A nanobody against a DPANN transglutaminase domain-containing protein

The target is a transglutaminase domain-containing protein from the DPANN group.

Target sequence: MEDKKLEEILPALNNLAKVLPECWGADTSSDPESWNMFNRCYGQCAVTALLVQDYCGGKIVNCTLEVPRWGEKGKSVSYYFNKIGNLEIDLTKHQFPEDTEVPKGVDKKKDFPTTRDYVLFYEPTAKRYELLKERVEKELAKL

Starting nanobody, numbered sequentially along the chain: QVQLVESGGGLVQPGRSLRLSCAASGYNISTDLVAWYRQAPGKQRELVASILVGDVTIYADSVKGRFTISRDNGKNTVYLQMNSLKPEDTAVYYCNVVLGDYWGQGTQVTVSS

Modelled complex:
Amino acid sequence: MEDKKLEEILPALNNLAKVLPECWGADTSSDPESWNMFNRCYGQCAVTALLVQDYCGGKIVNCTLEVPRWGEKGKSVSYYFNKIGNLEIDLTKHQFPEDTEVPKGVDKKKDFPTTRDYVLFYEPTAKRYELLKERVEKELAKL
Amino acid sequence: QVQLVESGGGLVQPGRSLRLSCAASGYNISTDLVAWYRQAPGKQRELVASILVGDVTIYADSVKGRFTISRDNGKNTVYLQMNSLKPEDTAVYYCNVVLGDYWGQGTQVTVSS
């Protein structure tokens, strides 16, 4: 897949940012029970990174993210987003507190040719991705 | 008439901070994407950061974690907070409203010991 020019990438990302909140749901979240309308991108990082790659090209990257919590405990999560040229693209960061630091992303291929292939090998993620993709296609057509 | 006016540039030592502002008039930036670009002498202009609808932000990997783009729609202004500045950040910084294709005049940032 050829990378798109920057002049095409920014408007495309903006269109995704416009429609994604309407498309995210508990059924596209990796944690449906914690998903809610006030944190619509919760648990959506992998499926959203797949869609960004579909529309804008580039790579899917991963980091281990420390998430601040109320009280004395935090947790570490495997976090997916995108890299297009020199740009790191993260449309789901707002699921976390504003002061959350997201480290630079790297490939997470395991034994697969690409990070995309690795992410899609996990069937529940692949099913959530197809559902989200269908919704996004419908909403983008309305723009 | 649309105008974008950048301010906040200057000469600073490595490790210090600067805050750039881009004040717009004649155009409502809440309806557009706003980007900061930079261009060093002899280099191509590069995207540094952009702020999209819903205040979704994008950063070049060279500035992620050090720079923060933000927007105040009530003041029709976009900001670039630049922390932990390095000599490599030396450039003229331009703001751009992407869909409208308007540019500011640029503000010089020089990071030197």

All structures and binding outcomes described here are predicted by a model, not measured.

The first variant combines S50I, V53N and Y59W in the binder's CDR2. Ser50 grazes target Leu10, Val53 rests against target Asn14, Ala17 and Lys18 with a backbone hydrogen bond to Asn14, and Tyr59 bonds backbone to backbone with target Glu88. Predicted affinity falls, and the starting design remains the incumbent, the best so far. Ile50 gains packing against target Leu6 and Leu10, Trp59 keeps the backbone bond, and binder Thr57 forms another with target Asp90. Asn53, however, loses its hydrogen bond and most of its packing. A polar side chain may suit this patch poorly, though the three edits cannot be judged separately.

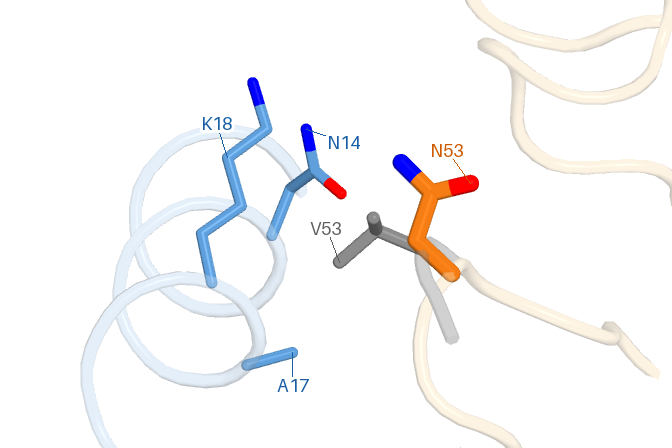
V53N beside target Asn14, Ala17 and Lys18, with the old side chain in gray, the new one in orange and target residues in blue. Dashes in these pictures mark polar contacts in a single prediction; the discussion ignores those that don't recur across predictions.

L33Y changes a CDR1 leucine that lies against target Leu10 and Asn14. The variant is a far poorer predicted binder and is dropped. The model cannot place it reliably on the target, so its contacts are unknown. A long, rigid ring may not fit where leucine meets the target helix.

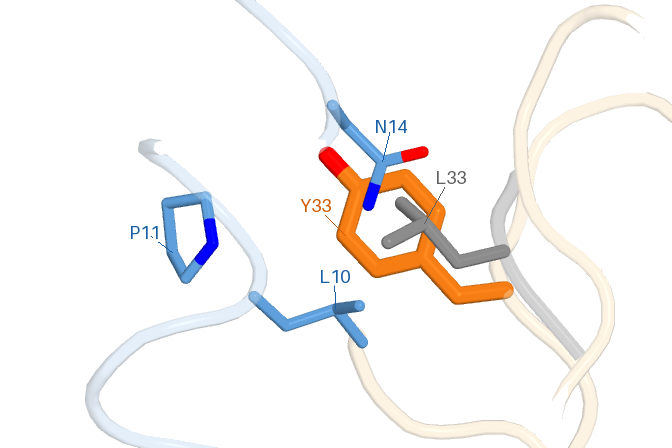
L33Y near target Leu10, Pro11 and Asn14.

L52M alters the CDR2 residue that contacts target Leu13. Predicted affinity is about the same, and the incumbent stays. Met52 keeps Leu13 and reaches Asn14, while binder Val56 loses its packing against target Leu91. Methionine seems an adequate hydrophobic substitute, with the gain and loss perhaps cancelling.

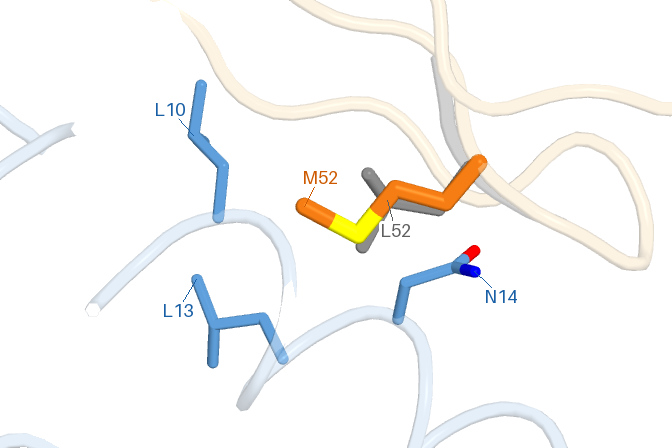
L52M near target Leu10, Leu13 and Asn14.

In CDR3, V98Y replaces a valine that only brushes target Leu10. The variant ranks far worse and is set aside, with no dependable model of its complex. A light contact need not mean spare room: tyrosine may crowd the helix or disturb the binder's own loop.

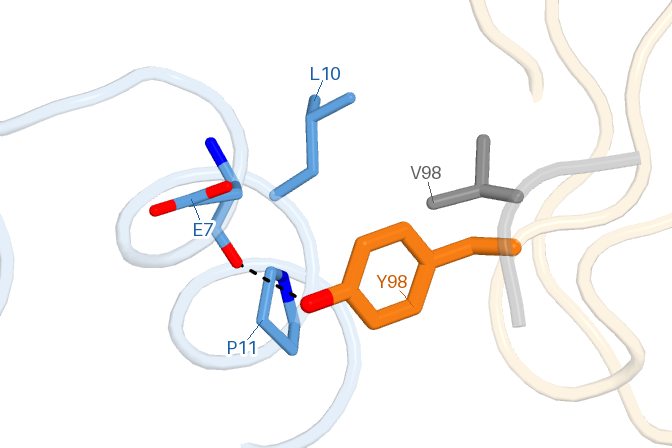
V98Y near target Glu7, Leu10 and Pro11.

L33F puts phenylalanine in place of the leucine facing target Leu10 and Asn14. Predicted affinity falls steeply, and the edit is discarded. Again no trustworthy binding arrangement emerges. Since phenylalanine lacks tyrosine's hydroxyl, the bulk or shape of the ring is the likelier problem in both cases.

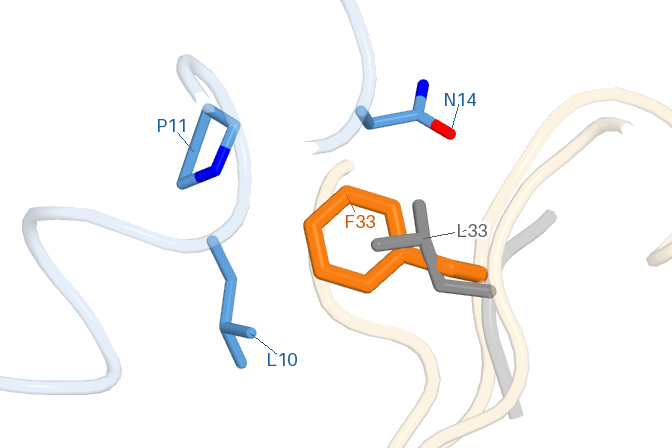
L33F near target Leu10, Pro11 and Asn14.

Y59L changes the CDR2 residue whose backbone pairs with that of target Glu88. This variant is a better predicted binder and becomes the incumbent. The bond survives, as a main-chain interaction can when the side chain changes, and binder Leu33 now also meets target Pro11. The nanobody may seat itself a little differently, but the contacts offer no direct explanation for the gain.

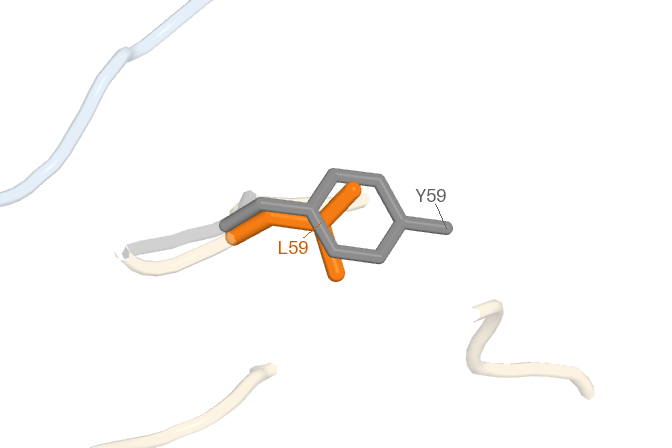
Y59L, with no target residue near enough to be drawn.

L33R introduces arginine where the incumbent's leucine contacts target Leu10, Pro11 and Asn14. Predicted affinity is much lower, so leucine stays. The model settles on no convincing complex. Arginine is long and charged, and probably ill suited to a close fit against the nonpolar Leu10 and Pro11.

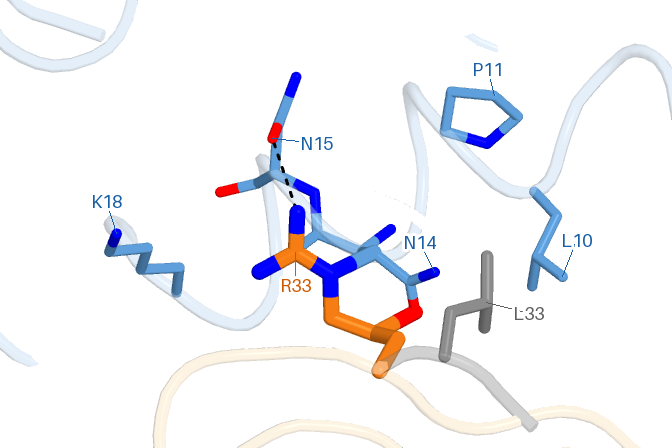
L33R near target Leu10, Pro11, Asn14, Asn15 and Lys18.

V53W enlarges the CDR2 residue that sits against target Asn14, Ala17 and Lys18. Predicted affinity rises, and the variant, carrying Leu59 and Trp53, is the new incumbent. Trp53 retains the backbone hydrogen bond to Asn14 and packs against Ala17 and Lys18, although it no longer packs against Asn14 and binder Tyr37 loses target Leu6. The broad indole ring plausibly covers the alanine methyl group and the hydrocarbon stem of the lysine better than valine does.

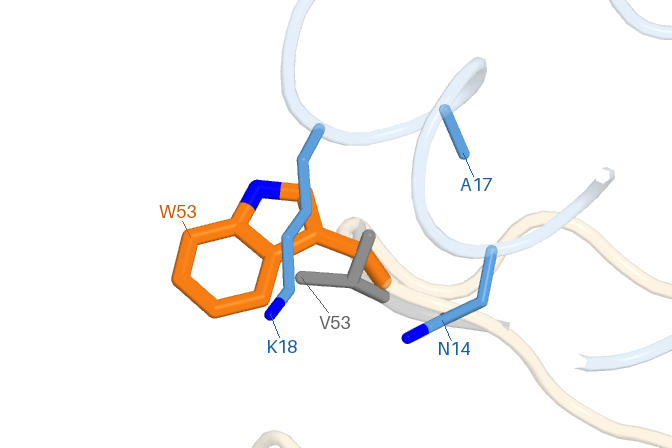
V53W near target Asn14, Ala17 and Lys18.

L33F is now applied to this incumbent, whose Leu33 still touches target Leu10, Pro11 and Asn14. It ranks far worse and is not kept. As before, the binder has no reliable placement, which suggests that the changes in CDR2 have made no room for a ring here.

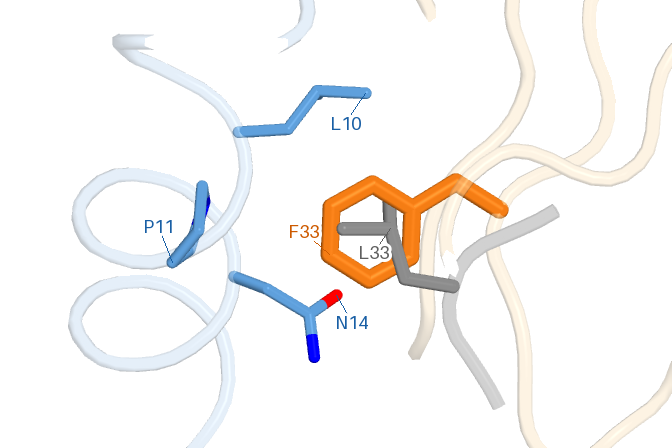
L33F in the Trp53 design, near target Leu10, Pro11 and Asn14.

The next variant joins I58V, V98I and L99F. In the incumbent, Ile58 contacts target Leu87 and Ile89, while Val98 and Leu99 both lie against target Pro11. The result is a poorer predicted binder, and none of the edits is retained. Val58 and Phe99 keep their predecessors' partners, and Ile98 shifts from Pro11 to Leu10. A smaller side chain at 58 or larger ones in CDR3 could impair the fit, but the contacts do not single out a cause.

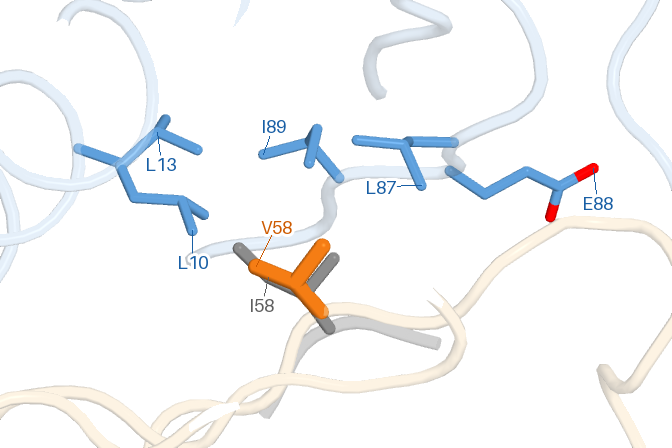
I58V near target Leu10, Leu13, Leu87, Glu88 and Ile89.

V56I lengthens a CDR2 valine that by now only skims target Ala17 and Leu91. Predicted affinity is essentially unchanged, and the incumbent holds. Ile56 extends toward target Asp90 and His94 as well, but all its contacts remain faint. The extra carbon appears to be tolerated without finding a firm seat.

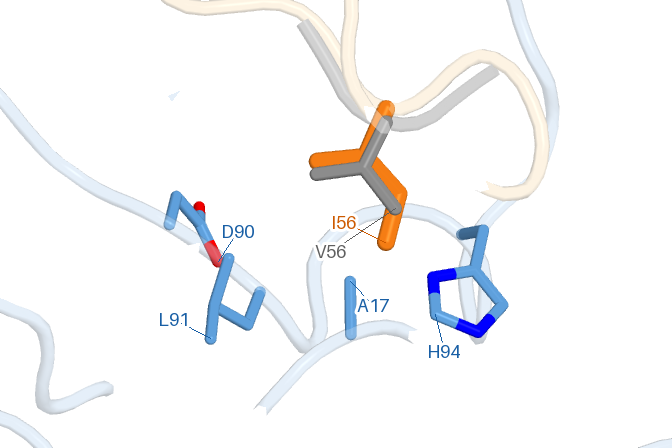
V56I near target Ala17, Asp90, Leu91 and His94.

L33S, W53D and I58Y are made together. Leu33 contacts target Leu10, Pro11 and Asn14, Trp53 covers Ala17 and Lys18 while bonding to Asn14, and Ile58 meets Leu87 and Ile89. The variant ranks far worse and is abandoned, with no credible complex to inspect. Serine and aspartate give up much nonpolar surface, and tyrosine may be too large for position 58. Any of these could be responsible. If Asp53 gains anything from the nearby target Lys18, it is not enough to rescue the combination.

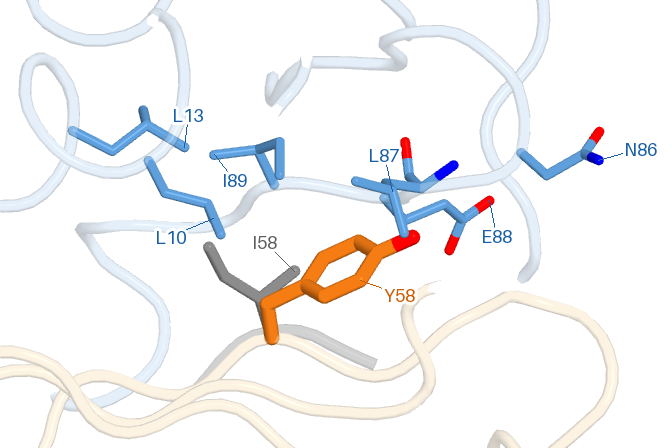
I58Y, with the variant laid onto the incumbent's pose, near target Leu10, Leu13, Leu87, Glu88 and Ile89.

Another variant combines V56I, T57P and L59Y. Beforehand, Val56 grazes target Ala17 and Leu91, Thr57 has no consistent target contact, and Leu59 is only loosely in touch with target Asn86, Leu87 and Glu88. Predicted affinity is higher, and this becomes the incumbent. Ile56 now packs against Leu91 and His94, the restored Tyr59 bonds to the backbone of Glu88, and binder Leu52 gains target Ala17. Pro57 makes no lasting contact, but proline restricts the backbone and may hold its neighbours in place. Because V56I alone was neutral, the gain presumably needs at least one of the other edits. The earlier advantage of Leu59 may also depend on its surroundings.

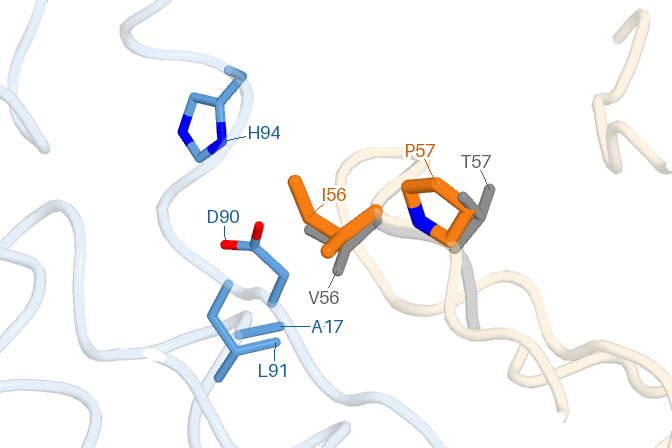
V56I and T57P near target Ala17, Asp90, Leu91 and His94.

S50D, I58L and Y59F are then combined. Ser50 lightly touches target Leu10, Ile58 now lies against target Leu13 and Ile89, and Tyr59 pairs with the backbone of Glu88. Predicted affinity falls sharply, and the incumbent stands. The model gives no reliable view of the new contacts. Burying an aspartate beside Leu10 would be costly, which makes S50D a natural suspect, but altered branching at 58 or the missing hydroxyl at 59 could contribute.

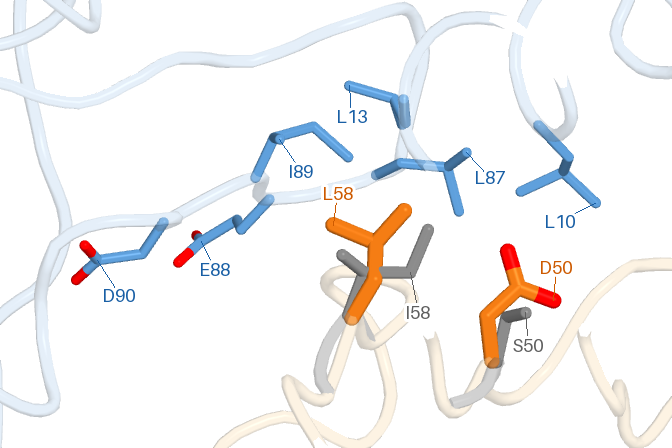
I58L and S50D, with the variant laid onto the incumbent's pose, near target Leu10, Leu13, Leu87, Ile89 and Asp90.

L33I, L52F and I56V exchange three hydrophobic residues for others. Leu33 contacts target Leu10, Pro11 and Asn14, Leu52 contacts Leu13, Asn14 and Ala17, and Ile56 contacts Leu91 and His94. This is a much poorer predicted binder, and it is not carried forward. It too lacks a dependable placement. Hydrophobic character alone is evidently insufficient: isoleucine branches closer to the backbone than leucine, phenylalanine is bulkier, and valine has less reach. Which change matters most is unresolved.

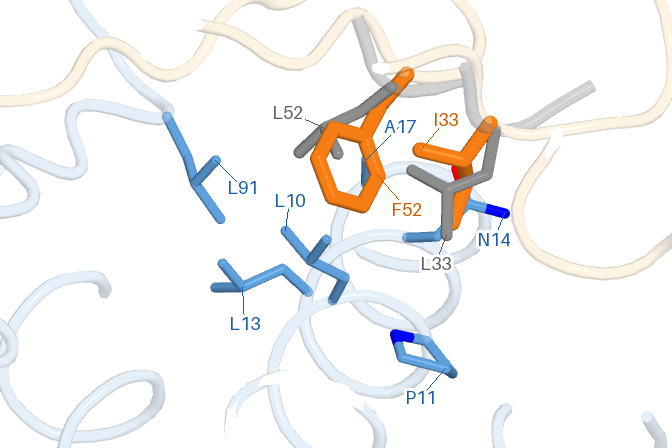
L52F and L33I, with the variant laid onto the incumbent's pose, near target Leu10, Pro11, Leu13, Asn14, Ala17 and Leu91.

I56T places threonine where isoleucine rests on target Leu91 and His94. Predicted affinity is lower, and Ile56 is kept. Thr56 still meets Leu91 but loses His94. The shorter, more polar side chain probably cannot span both, suggesting that isoleucine's reach is useful in this version of the loop.

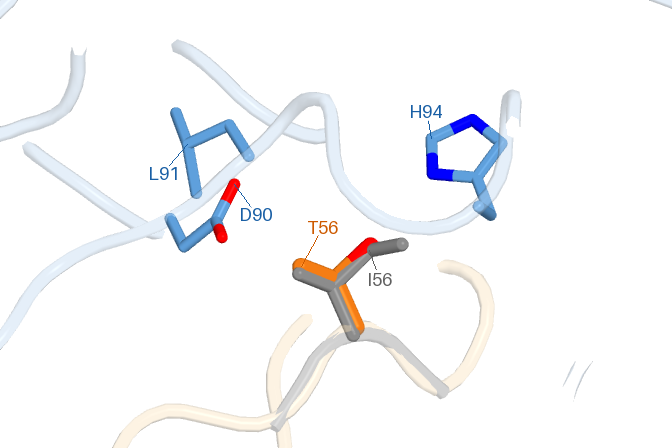
I56T near target Asp90, Leu91 and His94.

The best design overall is the incumbent carrying V53W, V56I and T57P, with position 59 back to its original tyrosine. It ranks far better than the starting nanobody, and its interface is predicted with confidence.

Final sequence: QVQLVESGGGLVQPGRSLRLSCAASGYNISTDLVAWYRQAPGKQRELVASILWGDIPIYADSVKGRFTISRDNGKNTVYLQMNSLKPEDTAVYYCNVVLGDYWGQGTQVTVSS

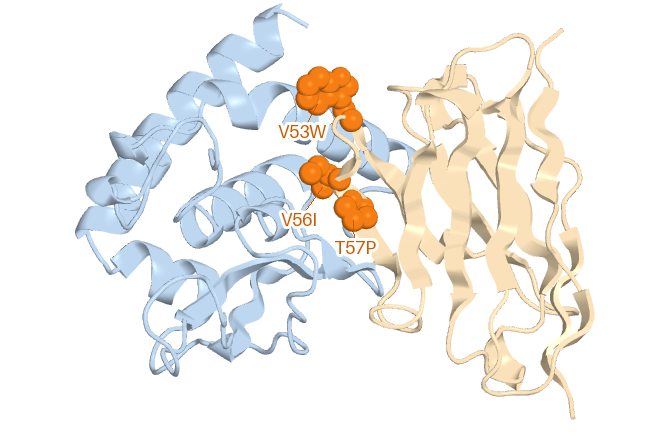
The whole final complex, with the target in pale blue, the binder in pale orange and side chains that differ from the start as orange spheres.

Against this target, the predictions favor closely fitted nonpolar side chains along the helical surface from Leu6 to Lys18. Binder Leu33 covers target Leu10, Pro11 and Asn14, and every variant replacing it ranks far worse. Binder Leu52 lies on Leu13, Asn14 and Ala17, with methionine tolerated in the starting design, and Leu99 meets Pro11. Position 53 is where added bulk clearly helps, with tryptophan over target Ala17 and Lys18. Framework Tyr37 and Leu47, never varied, contact target Leu6, and Leu47 also reaches Leu10 and Leu87.

Around the target's neighbouring strand, the predictions favor binder Ile56 against Leu91 and His94, in company with Pro57 and Tyr59, and Ile58 against Leu13 and Ile89. Position 59 contributes a backbone bond to target Glu88, and its preferred side chain appears to depend on context. The untested framework residues Asp61 and Lys64 form salt bridges with target Lys83 and Glu88 respectively, and they hydrogen-bond to the backbones of Asn86 and Val102.

The predictions disfavor aromatic residues or arginine at binder position 33, tyrosine at 98 and threonine at 56. Polar residues at 53, replacements at 50 or 58, and phenylalanine at 52 also warrant caution, although these appear only in combined variants and cannot be blamed individually.